# A minibinder against a peptidase S24/S26A/S26B/S26C domain-containing protein

A phenylalanine on a short helix near the C-terminus is the most distinctive residue of this site on the target, a peptidase S24/S26A/S26B/S26C domain-containing protein. The structures and outcomes described here all come from computation, and no affinity is measured.

Target sequence: MVYDQSNGDRDPSISNVAPALQPTRYFEYPEISWVQAGAAREAVQVLNVVDCKRHTSDAWAGPHGFWLKVVGPSMTANVGTTFPEGVLILVAPDVEPMNGQYVVARMKATHETTFKQFVKDAGQMFLKPLNTSFPTLEVDDTWEIVGTVVDAKWPRSTFKL

Starting binder, 86 residues: DINFIGIPDALLEELNKRIPDKVDSVMLLRRSDGTYVLIIIFELDSGELIQIRVTLTEEELDKINITVDKILDDVEEVLKKVEKQN

Predicted structure:
Amino acid sequence: MVYDQSNGDRDPSISNVAPALQPTRYFEYPEISWVQAGAAREAVQVLNVVDCKRHTSDAWAGPHGFWLKVVGPSMTANVGTTFPEGVLILVAPDVEPMNGQYVVARMKATHETTFKQFVKDAGQMFLKPLNTSFPTLEVDDTWEIVGTVVDAKWPRSTFKL
Amino acid sequence: DINFIGIPDALLEELNKRIPDKVDSVMLLRRSDGTYVLIIIFELDSGELIQIRVTLTEEELDKINITVDKILDDVEEVLKKVEKQN
């Protein structure tokens, strides 16, 4: 809906505020910890999520989607796409990533997790930070993709007093 | 593809000052045409979630410290209309 004050006397620049086309369905997913995200996929699926915070999205992340809260600066960029600390990312474990999408990955031996841009170049795959002060990692068989990021938002807690 | 970008401090500060108790979530996205869309999701008293979209030019976003009051005035007026109809 185009926001209007009264018939015929609104400045056209004011018409840029409107209700969005409302989605037909919202989905809820639990917020889990990065330690939980590093666990084996089967263990994540059986976690008790009843006591977890839940957040909505109009994006479908499959039956096993979950939110993570971004920590650290490696995906913070000054220009363009950025995921600053405190942003929620919705991870879809069943979505295979395409070049340029964002992923959560786990090192199989250590369960160390990382959030990075998935990049394909000349048949090689990389985990690229948006912050150029951090190194790009090559994806080899020591890494496992946990899931693809399909939504991001600042949560309600950002705005509470 | 997600074209999520960071929200300017001035916008976050004014949202927190003016309408923090109704805000569910906020997104700022860059479109392929170089314009920006601010999406604010509000929770109405009924529990219903609604999205209000603000389309911003690059100039409006660059000058957000000047334009934010006007933008939020307009957002609040739209929110009042939606609440009245609900």
């Amino acid at each position: 809906m185009v926001y209007d004050q009264s018939n015929g006397d609104r400045d056209p620049s004011i018409s840029n505020v409107a209700p969005a086309l409302q989605p037909t369905r919202y989905f809820e997913y639990p917020e889990i910890s990065w330690v939980q995200a590093g666990a084996a996929r089967e263990a994540v699926q059986v976690l008790n999520v009843v006591d977890c915070k839940r957040h909505t999205s109009d994006a479908w992340a499959g039956p096993h989607g979950f939110w993570l809260k971004v920590v650290g600066p490696s995906m913070t960029a000054n220009v363009g796409t950025t995921f600053p600390e405190g942003v929620l990312i919705l991870v879809a474990p069943d979505v295979e990533p395409m070049n340029g999408q964002y992923v959560v990955a786990r090192m199989k031996a250590t369960h160390e997790t990382t959030f990075k841009q998935f990049v394909k170049d000349a048949g090689q795959m990389f985990l690229k930070p948006l912050n150029t002060s951090f190194p790009t990692l090559e994806v080899d068989d020591t890494w496992e993709i946990v899931g693809t990021v399909v939504d991001a938002k600042w949560p309600r807690s950002t705005f509470k007093l | 593809d997600i074209n999520f970008i960071g929200i300017p401090d001035a916008l976050l500060e004014e949202l927190n000052k003016r309408i923090p108790d109704k805000v569910d979530s906020v997104m700022l996205l860059r479109r392929s045409d170089g314009t920006y869309v601010l999406i604010i999701i509000f929770e109405l008293d009924s529990g219903e979630l609604i999205q209000i979209r603000v389309t911003l030019t690059e100039e409006e976003l660059d000058k957000i410290n000047i334009t934010v009051d006007k933008i939020l005035d307009d957002v609040e007026e739209v929110l009042k209309k939606v609440e009245k109809q609900n």

In the starting model, binder helix 1 covers that phenylalanine, target F159. Binder strand 1 pairs with the target backbone at W154 and R156, and the binder's N-terminal loop lies against target F83. Binder strand 3 pairs with a separate stretch, target N16 to A20. Each mutant is compared with the parent sequence, the best design up to that point. Swap positions always refer to the binder.

## The N-terminal loop and the paired strands

The first mutant combines F to Y at position 4, M to K at position 27 and T to I at position 55. Binder F4 packs against target F83, V87 and A152 through W154, binder M27 rests on target K153, and binder T55 hydrogen-bonds to target N16. Predicted binding is stronger, and the mutant becomes the parent sequence. In a shifted pose, Y4 contacts target T81, F83 and A152, K27 forms a salt bridge with target D151, and I55 adds packing to the backbone bond with target N16. The new charge pair may help, although binder D24 loses its bridge to target K153 and no swap can be credited alone.

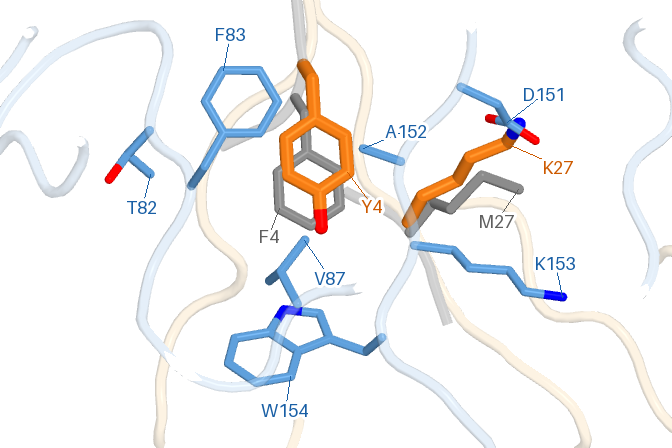
F to Y at position 4 and M to K at position 27 near target F83, D151 and K153, with old side chains gray, new ones orange and target residues blue. Throughout, dashed lines are the polar contacts of just the one model drawn; the text counts only contacts that most of the models share.

Next come D to N at position 21 and R to K at position 53. Binder D21 only grazes target R156 and K160, while binder R53 pairs with the backbone of target A18. Predicted binding is essentially unchanged. N21 has no persistent contact, and the pose moves so that K53 bonds to target A20 and Q22. Binder positions 51 and 55 lose their backbone bonds, so one set of contacts seems to replace another.

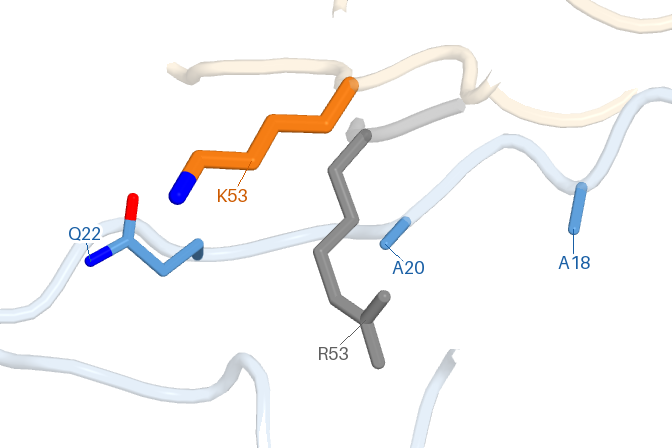
R to K at position 53, with target A18, A20 and Q22.

## Helix 1 and the aromatic residues

The swap P to G at position 20 changes a helix 1 residue that packs against target F159. It is computed to be favorable and is carried forward. G20 hardly reaches F159, so the contacts do not explain the gain. Replacing a rigid proline may let the neighboring backbone settle more comfortably.

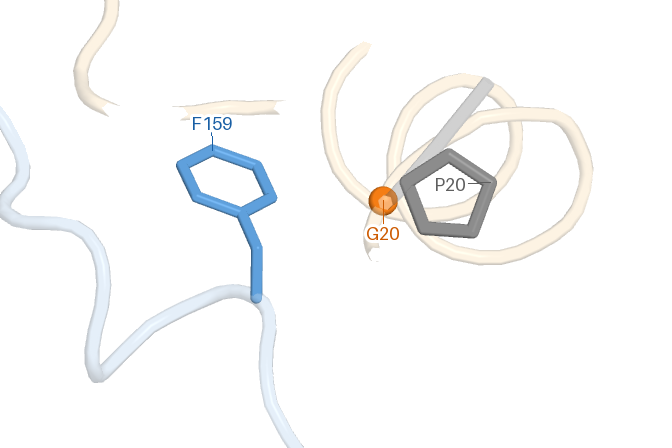
P to G at position 20, beside target F159.

Y to F at position 4 removes a hydroxyl from a residue that now hydrogen-bonds to target D151 and packs on target F83, D151 and A152. The predicted effect is neutral, and tyrosine stays. F4 keeps the packing and the backbone bond to target T82, while some strand 3 contacts rearrange. The hydroxyl appears dispensable.

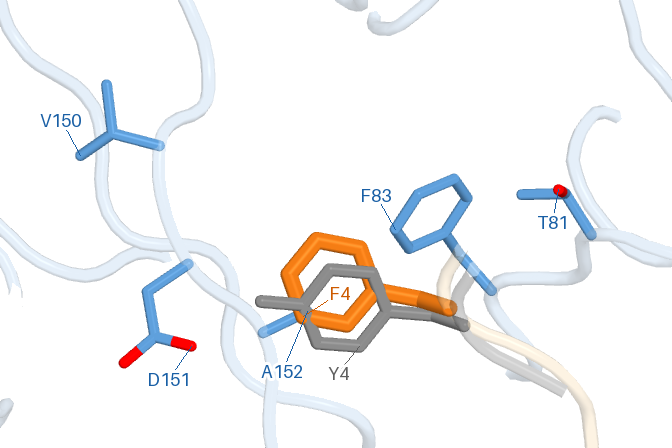
Y to F at position 4, among target F83, D151 and A152.

Another mutant pairs I to M at position 7 with I to V at position 52. Binder I7 lies against target W154, and binder I52 brushes target V17, A18 and P19. This design is expected to be a weaker binder. Both replacements keep the same partners, leaving the cause unclear. A more flexible methionine or a smaller valine could loosen the packing.

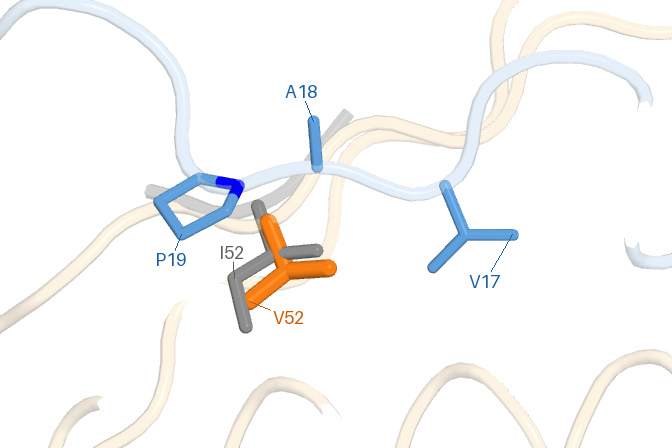
I to V at position 52, near target V17, A18 and P19.

L to M at position 12 is combined with Q to K at position 51. Binder L12 packs on target W154 and F159, and binder Q51 lies against target A20, pairing with its backbone. Predicted binding is improved, and both swaps enter the parent sequence. M12 retains the aromatic contacts, while K51 keeps target A20 and adds a salt bridge to target D58. That bridge is a plausible source of the gain, but a better fit of methionine against the rings cannot be excluded.

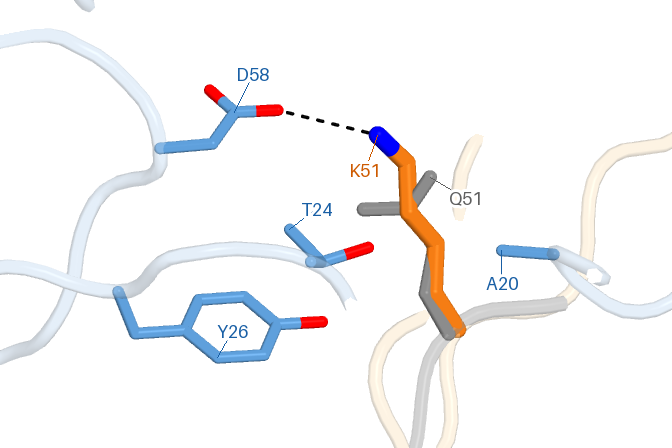
Q to K at position 51, with target A20, Y26 and D58.

## The N-terminal loop and strand 3

I to L at position 2 affects a loop residue that has no lasting target contact in the parent sequence. The swap is computed to be neutral and is not kept. L2 also stays clear of the target, which probably explains the indifference.

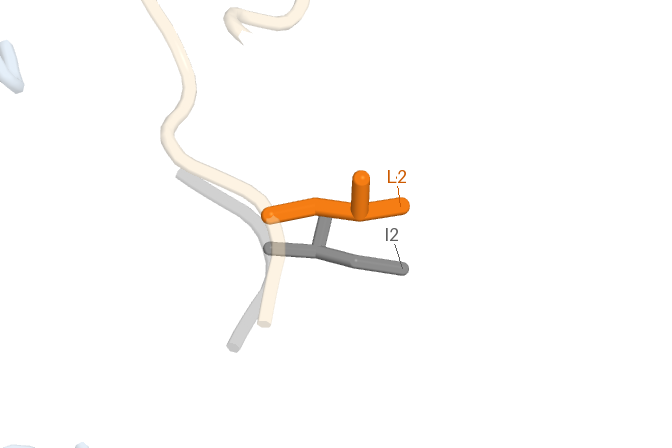
I to L at position 2, with no target residue close enough to draw.

The next mutant carries Y to F at position 4, R to Q at position 53 and V to A at position 54. Binder Y4 sits against target F83 and D151, binder R53 pairs with target A18, and binder V54 packs on target V17. The predicted effect is negative. F4 keeps its packing without the hydrogen bond to D151, Q53 preserves the pairing, and A54 still touches V17. Since the position 4 swap is neutral alone, thinner hydrophobic cover over target V17 is a reasonable suspect.

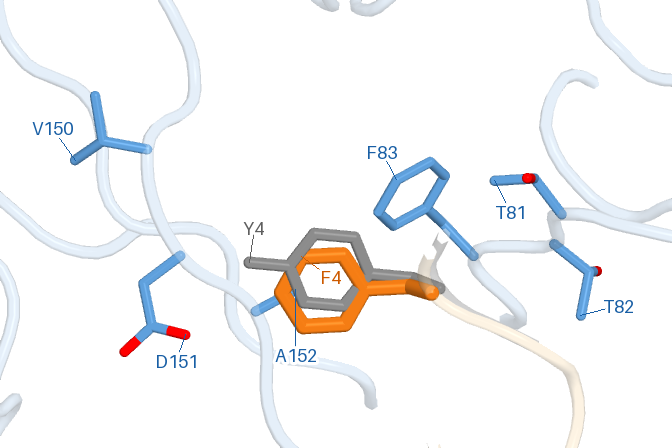
Y to F at position 4, with target T81, T82, F83, D151 and A152.

Y to I at position 4, M to K at position 12 and V to A at position 54 together alter the residues that rest on target F83, on target W154 and F159, and on target V17, respectively. Predicted binding is far weaker. The model finds no reliable pose, so new contacts cannot be described. Losing a ring, placing a charge against aromatic residues and shrinking a hydrophobic side chain could each contribute.

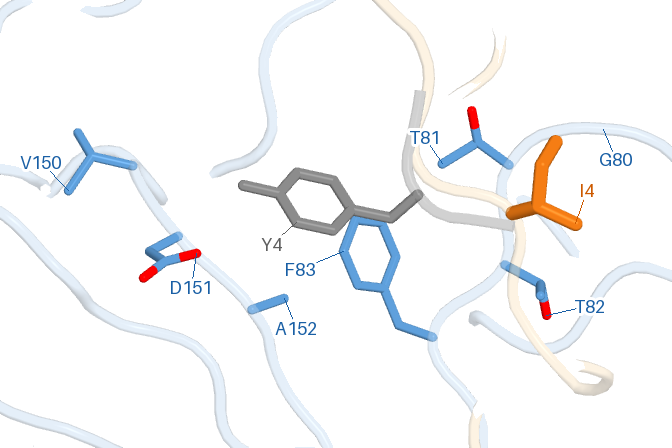
Y to I at position 4, overlaid on the parent pose near target F83, D151 and A152.

Within strand 3, I to V at position 50 accompanies R to Q at position 53. Binder I50 makes no sustained target contact, and binder R53 binds target A18 through its backbone. Predicted binding holds about level. V50 remains out of contact and Q53 keeps the pairing, which needs no particular side-chain chemistry.

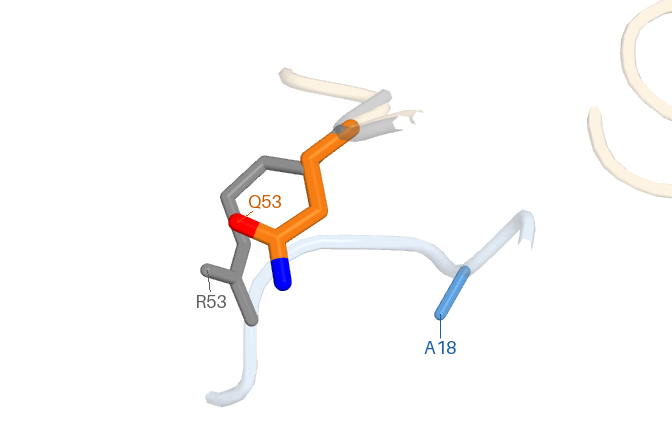
R to Q at position 53, opposite target A18.

R to Q at position 53 is then paired with V to T at position 78. Besides the pairing of binder R53 with target A18, this involves binder V78, which packs from helix 2 onto target V17 and P19. The predicted effect is negligible. Q53 adds contact with target A20, T78 lies on target A18 and P19, and binder D24 gains a hydrogen bond to target T56. Threonine's valine-like shape may be why it is tolerated.

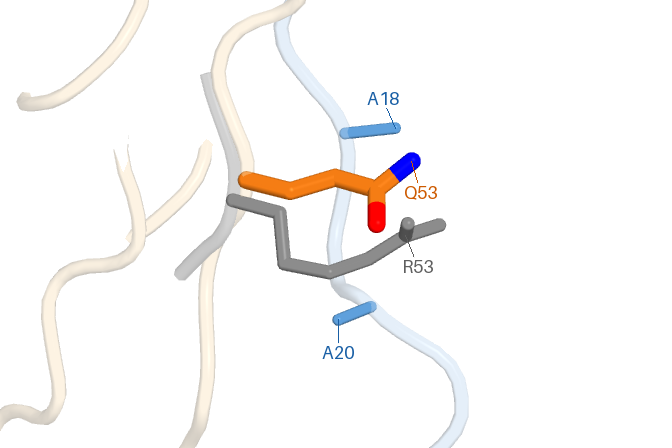
R to Q at position 53, with target A18 and A20.

## The surroundings of target F159 and the interface rim

One mutant joins V to I at position 23, L to G at position 49 and V to R at position 82. Binder V23 packs on target F159, binder L49 skims target T56, and binder V82 rests on target P19. The combination is computed to be unfavorable. I23 and R82 keep those partners, and G49 grazes target Q22. However, packing is lost between binder L15 and target F159, binder V26 and target W154, and binder E43 and target R156. The larger isoleucine may crowd this cluster, or glycine may loosen strand 3.

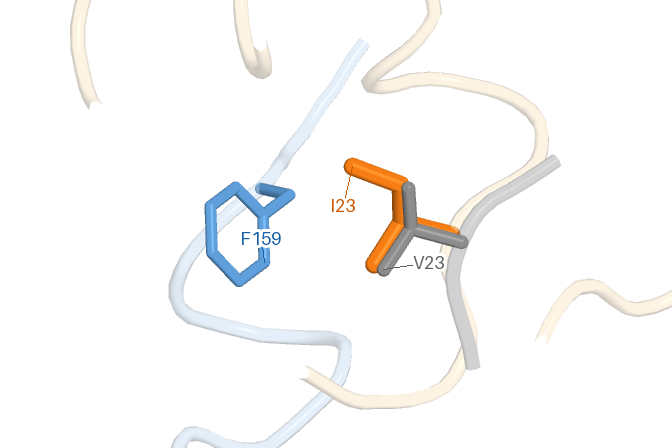
V to I at position 23, against target F159.

R to Q at position 53 is also tested alone, at the residue paired with target A18. Predicted binding is unchanged. Q53 holds the backbone bond and touches target A20. With the swaps to F4 and Q53 each neutral alone, A54 becomes the likelier cause of the loss when all three are combined, though it is not isolated.

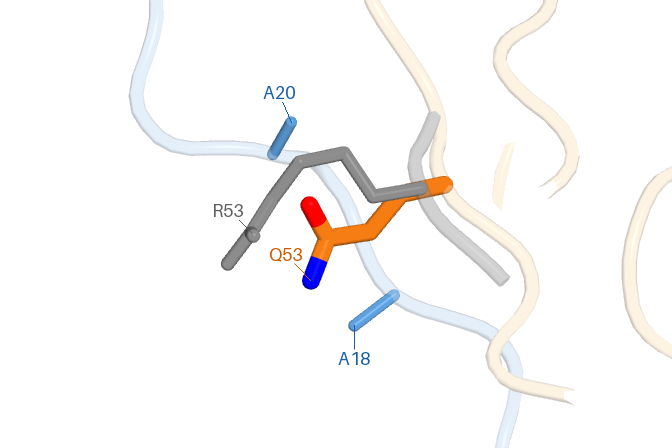
R to Q at position 53, next to target A18 and A20.

I to L at position 7, G to N at position 20 and V to A at position 23 all border the aromatic pair. Binder I7 packs on target W154, while binder V23 packs on target F159 and binder G20 just reaches it. The mutant is expected to be a much weaker binder. No dependable pose emerges. Alanine may leave F159 poorly covered, and leucine or asparagine may fit the local geometry badly, but their effects cannot be separated.

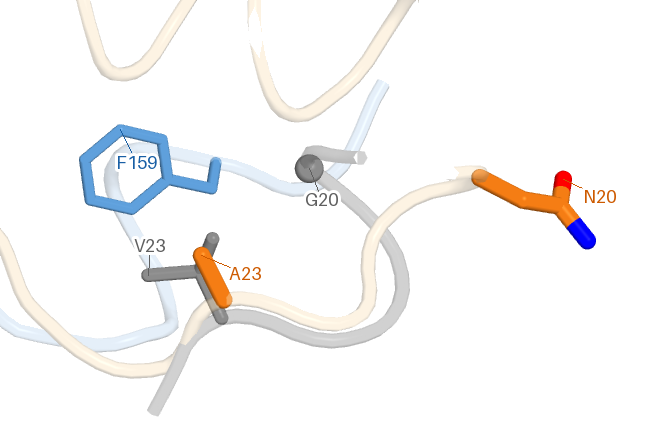
V to A at position 23 and G to N at position 20, overlaid on the parent pose beside target F159.

K to Q at position 70 removes a charge from a helix 2 residue with no regular target contact. Predicted binding stays about the same. Q70 finds no partner either, suggesting that this charge matters little to the interface.

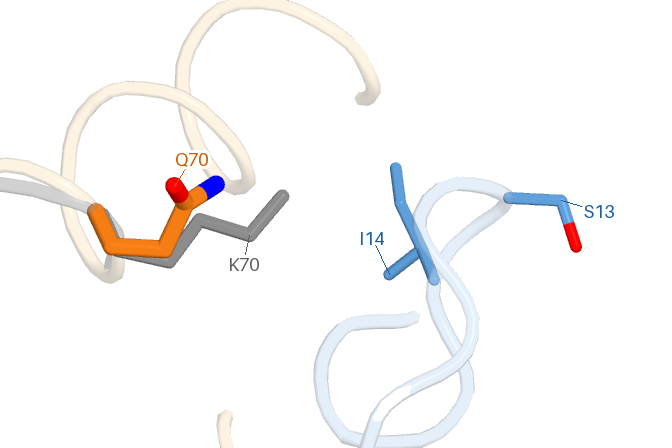
K to Q at position 70, with target S13 and I14.

N to A at position 16 and V to A at position 26 shorten binder side chains that both touch target F159, with V26 also packing on target W154 and pairing with its backbone. The pair is computed to be neutral. A16 contacts target F159 and L161, and A26 keeps the backbone bond and F159 while losing its packing on W154. The preserved pairing and the added L161 contact may offset the lost bulk.

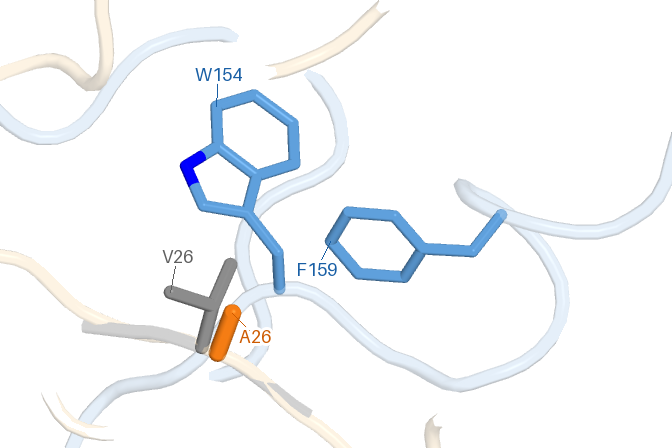
V to A at position 26, with target W154 and F159.

I to V at position 5, E to M at position 43 and R to K at position 53 are made together. Binder I5 packs on target G80, binder E43 forms a salt bridge with target R156, and binder R53 pairs with target A18. There is no clear change in predicted binding. V5 and M43 touch the target only lightly, and K53 keeps the pairing. Binder D24 also loses its bridge to R156, while the backbone of binder V23 gains a hydrogen bond to it. These salt bridges therefore seem replaceable.

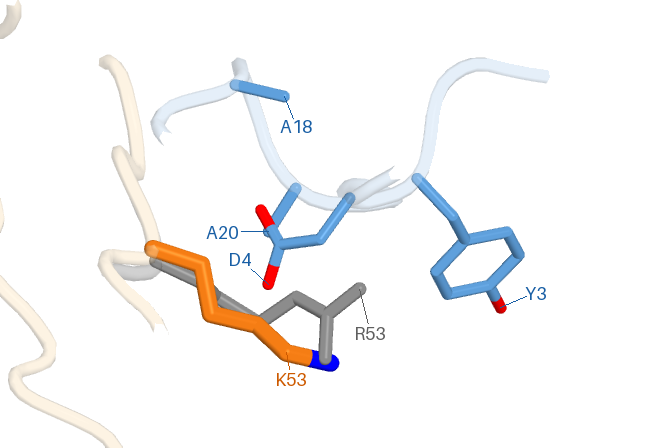
R to K at position 53, with target A18 and A20.

## The complete interface

The best design is the parent sequence established by the swaps at positions 12 and 51. It differs from the start by Y4, M12, G20, K27, K51 and I55. Its predicted binding is far stronger than that of the starting binder, and its interface is modeled with confidence.

Final binder: DINYIGIPDALMEELNKRIGDKVDSVKLLRRSDGTYVLIIIFELDSGELIKIRVILTEEELDKINITVDKILDDVEEVLKKVEKQN

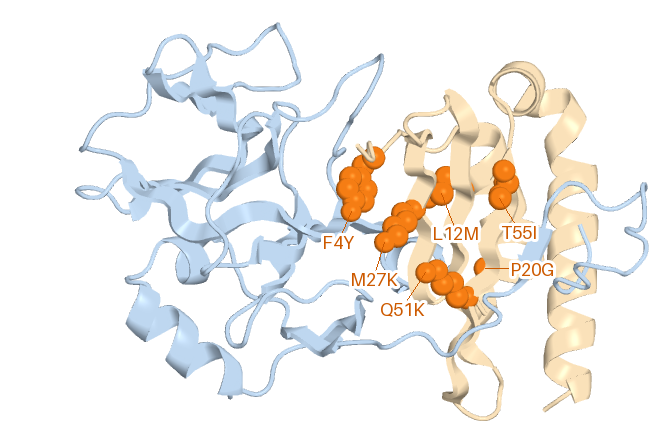
The final complex, with the target pale blue, the binder pale orange and side chains that differ from the start as orange spheres.

The predictions favor a binder that pairs backbones with two target segments: binder positions 24 and 26 with target R156 and W154, and binder positions 51, 53 and 55 with target A20, A18 and N16. Position 53 accepts R, K or Q. Around target W154 and F159, they favor hydrophobic cover from binder I7, M12, L15 and V23, with glycine preferred to proline at position 20. Either Y or F suits position 4 beside target F83, and valine is the safer choice at position 54 against target V17. Lysines at binder positions 27 and 51 complement target D151 and D58, and each arrives in a mutant with improved predicted binding.

The changes to avoid are known only from combinations. The largest predicted losses come from mutants that put a charge at position 12 while removing the ring at position 4 and shrinking position 54, or that shrink position 23 while altering positions 7 and 20. Binder M7 with V52, and I23 with G49 and R82, are also disfavored. The swaps tried at positions 2, 21, 50 and 70, which have little or no target contact, bring no predicted benefit.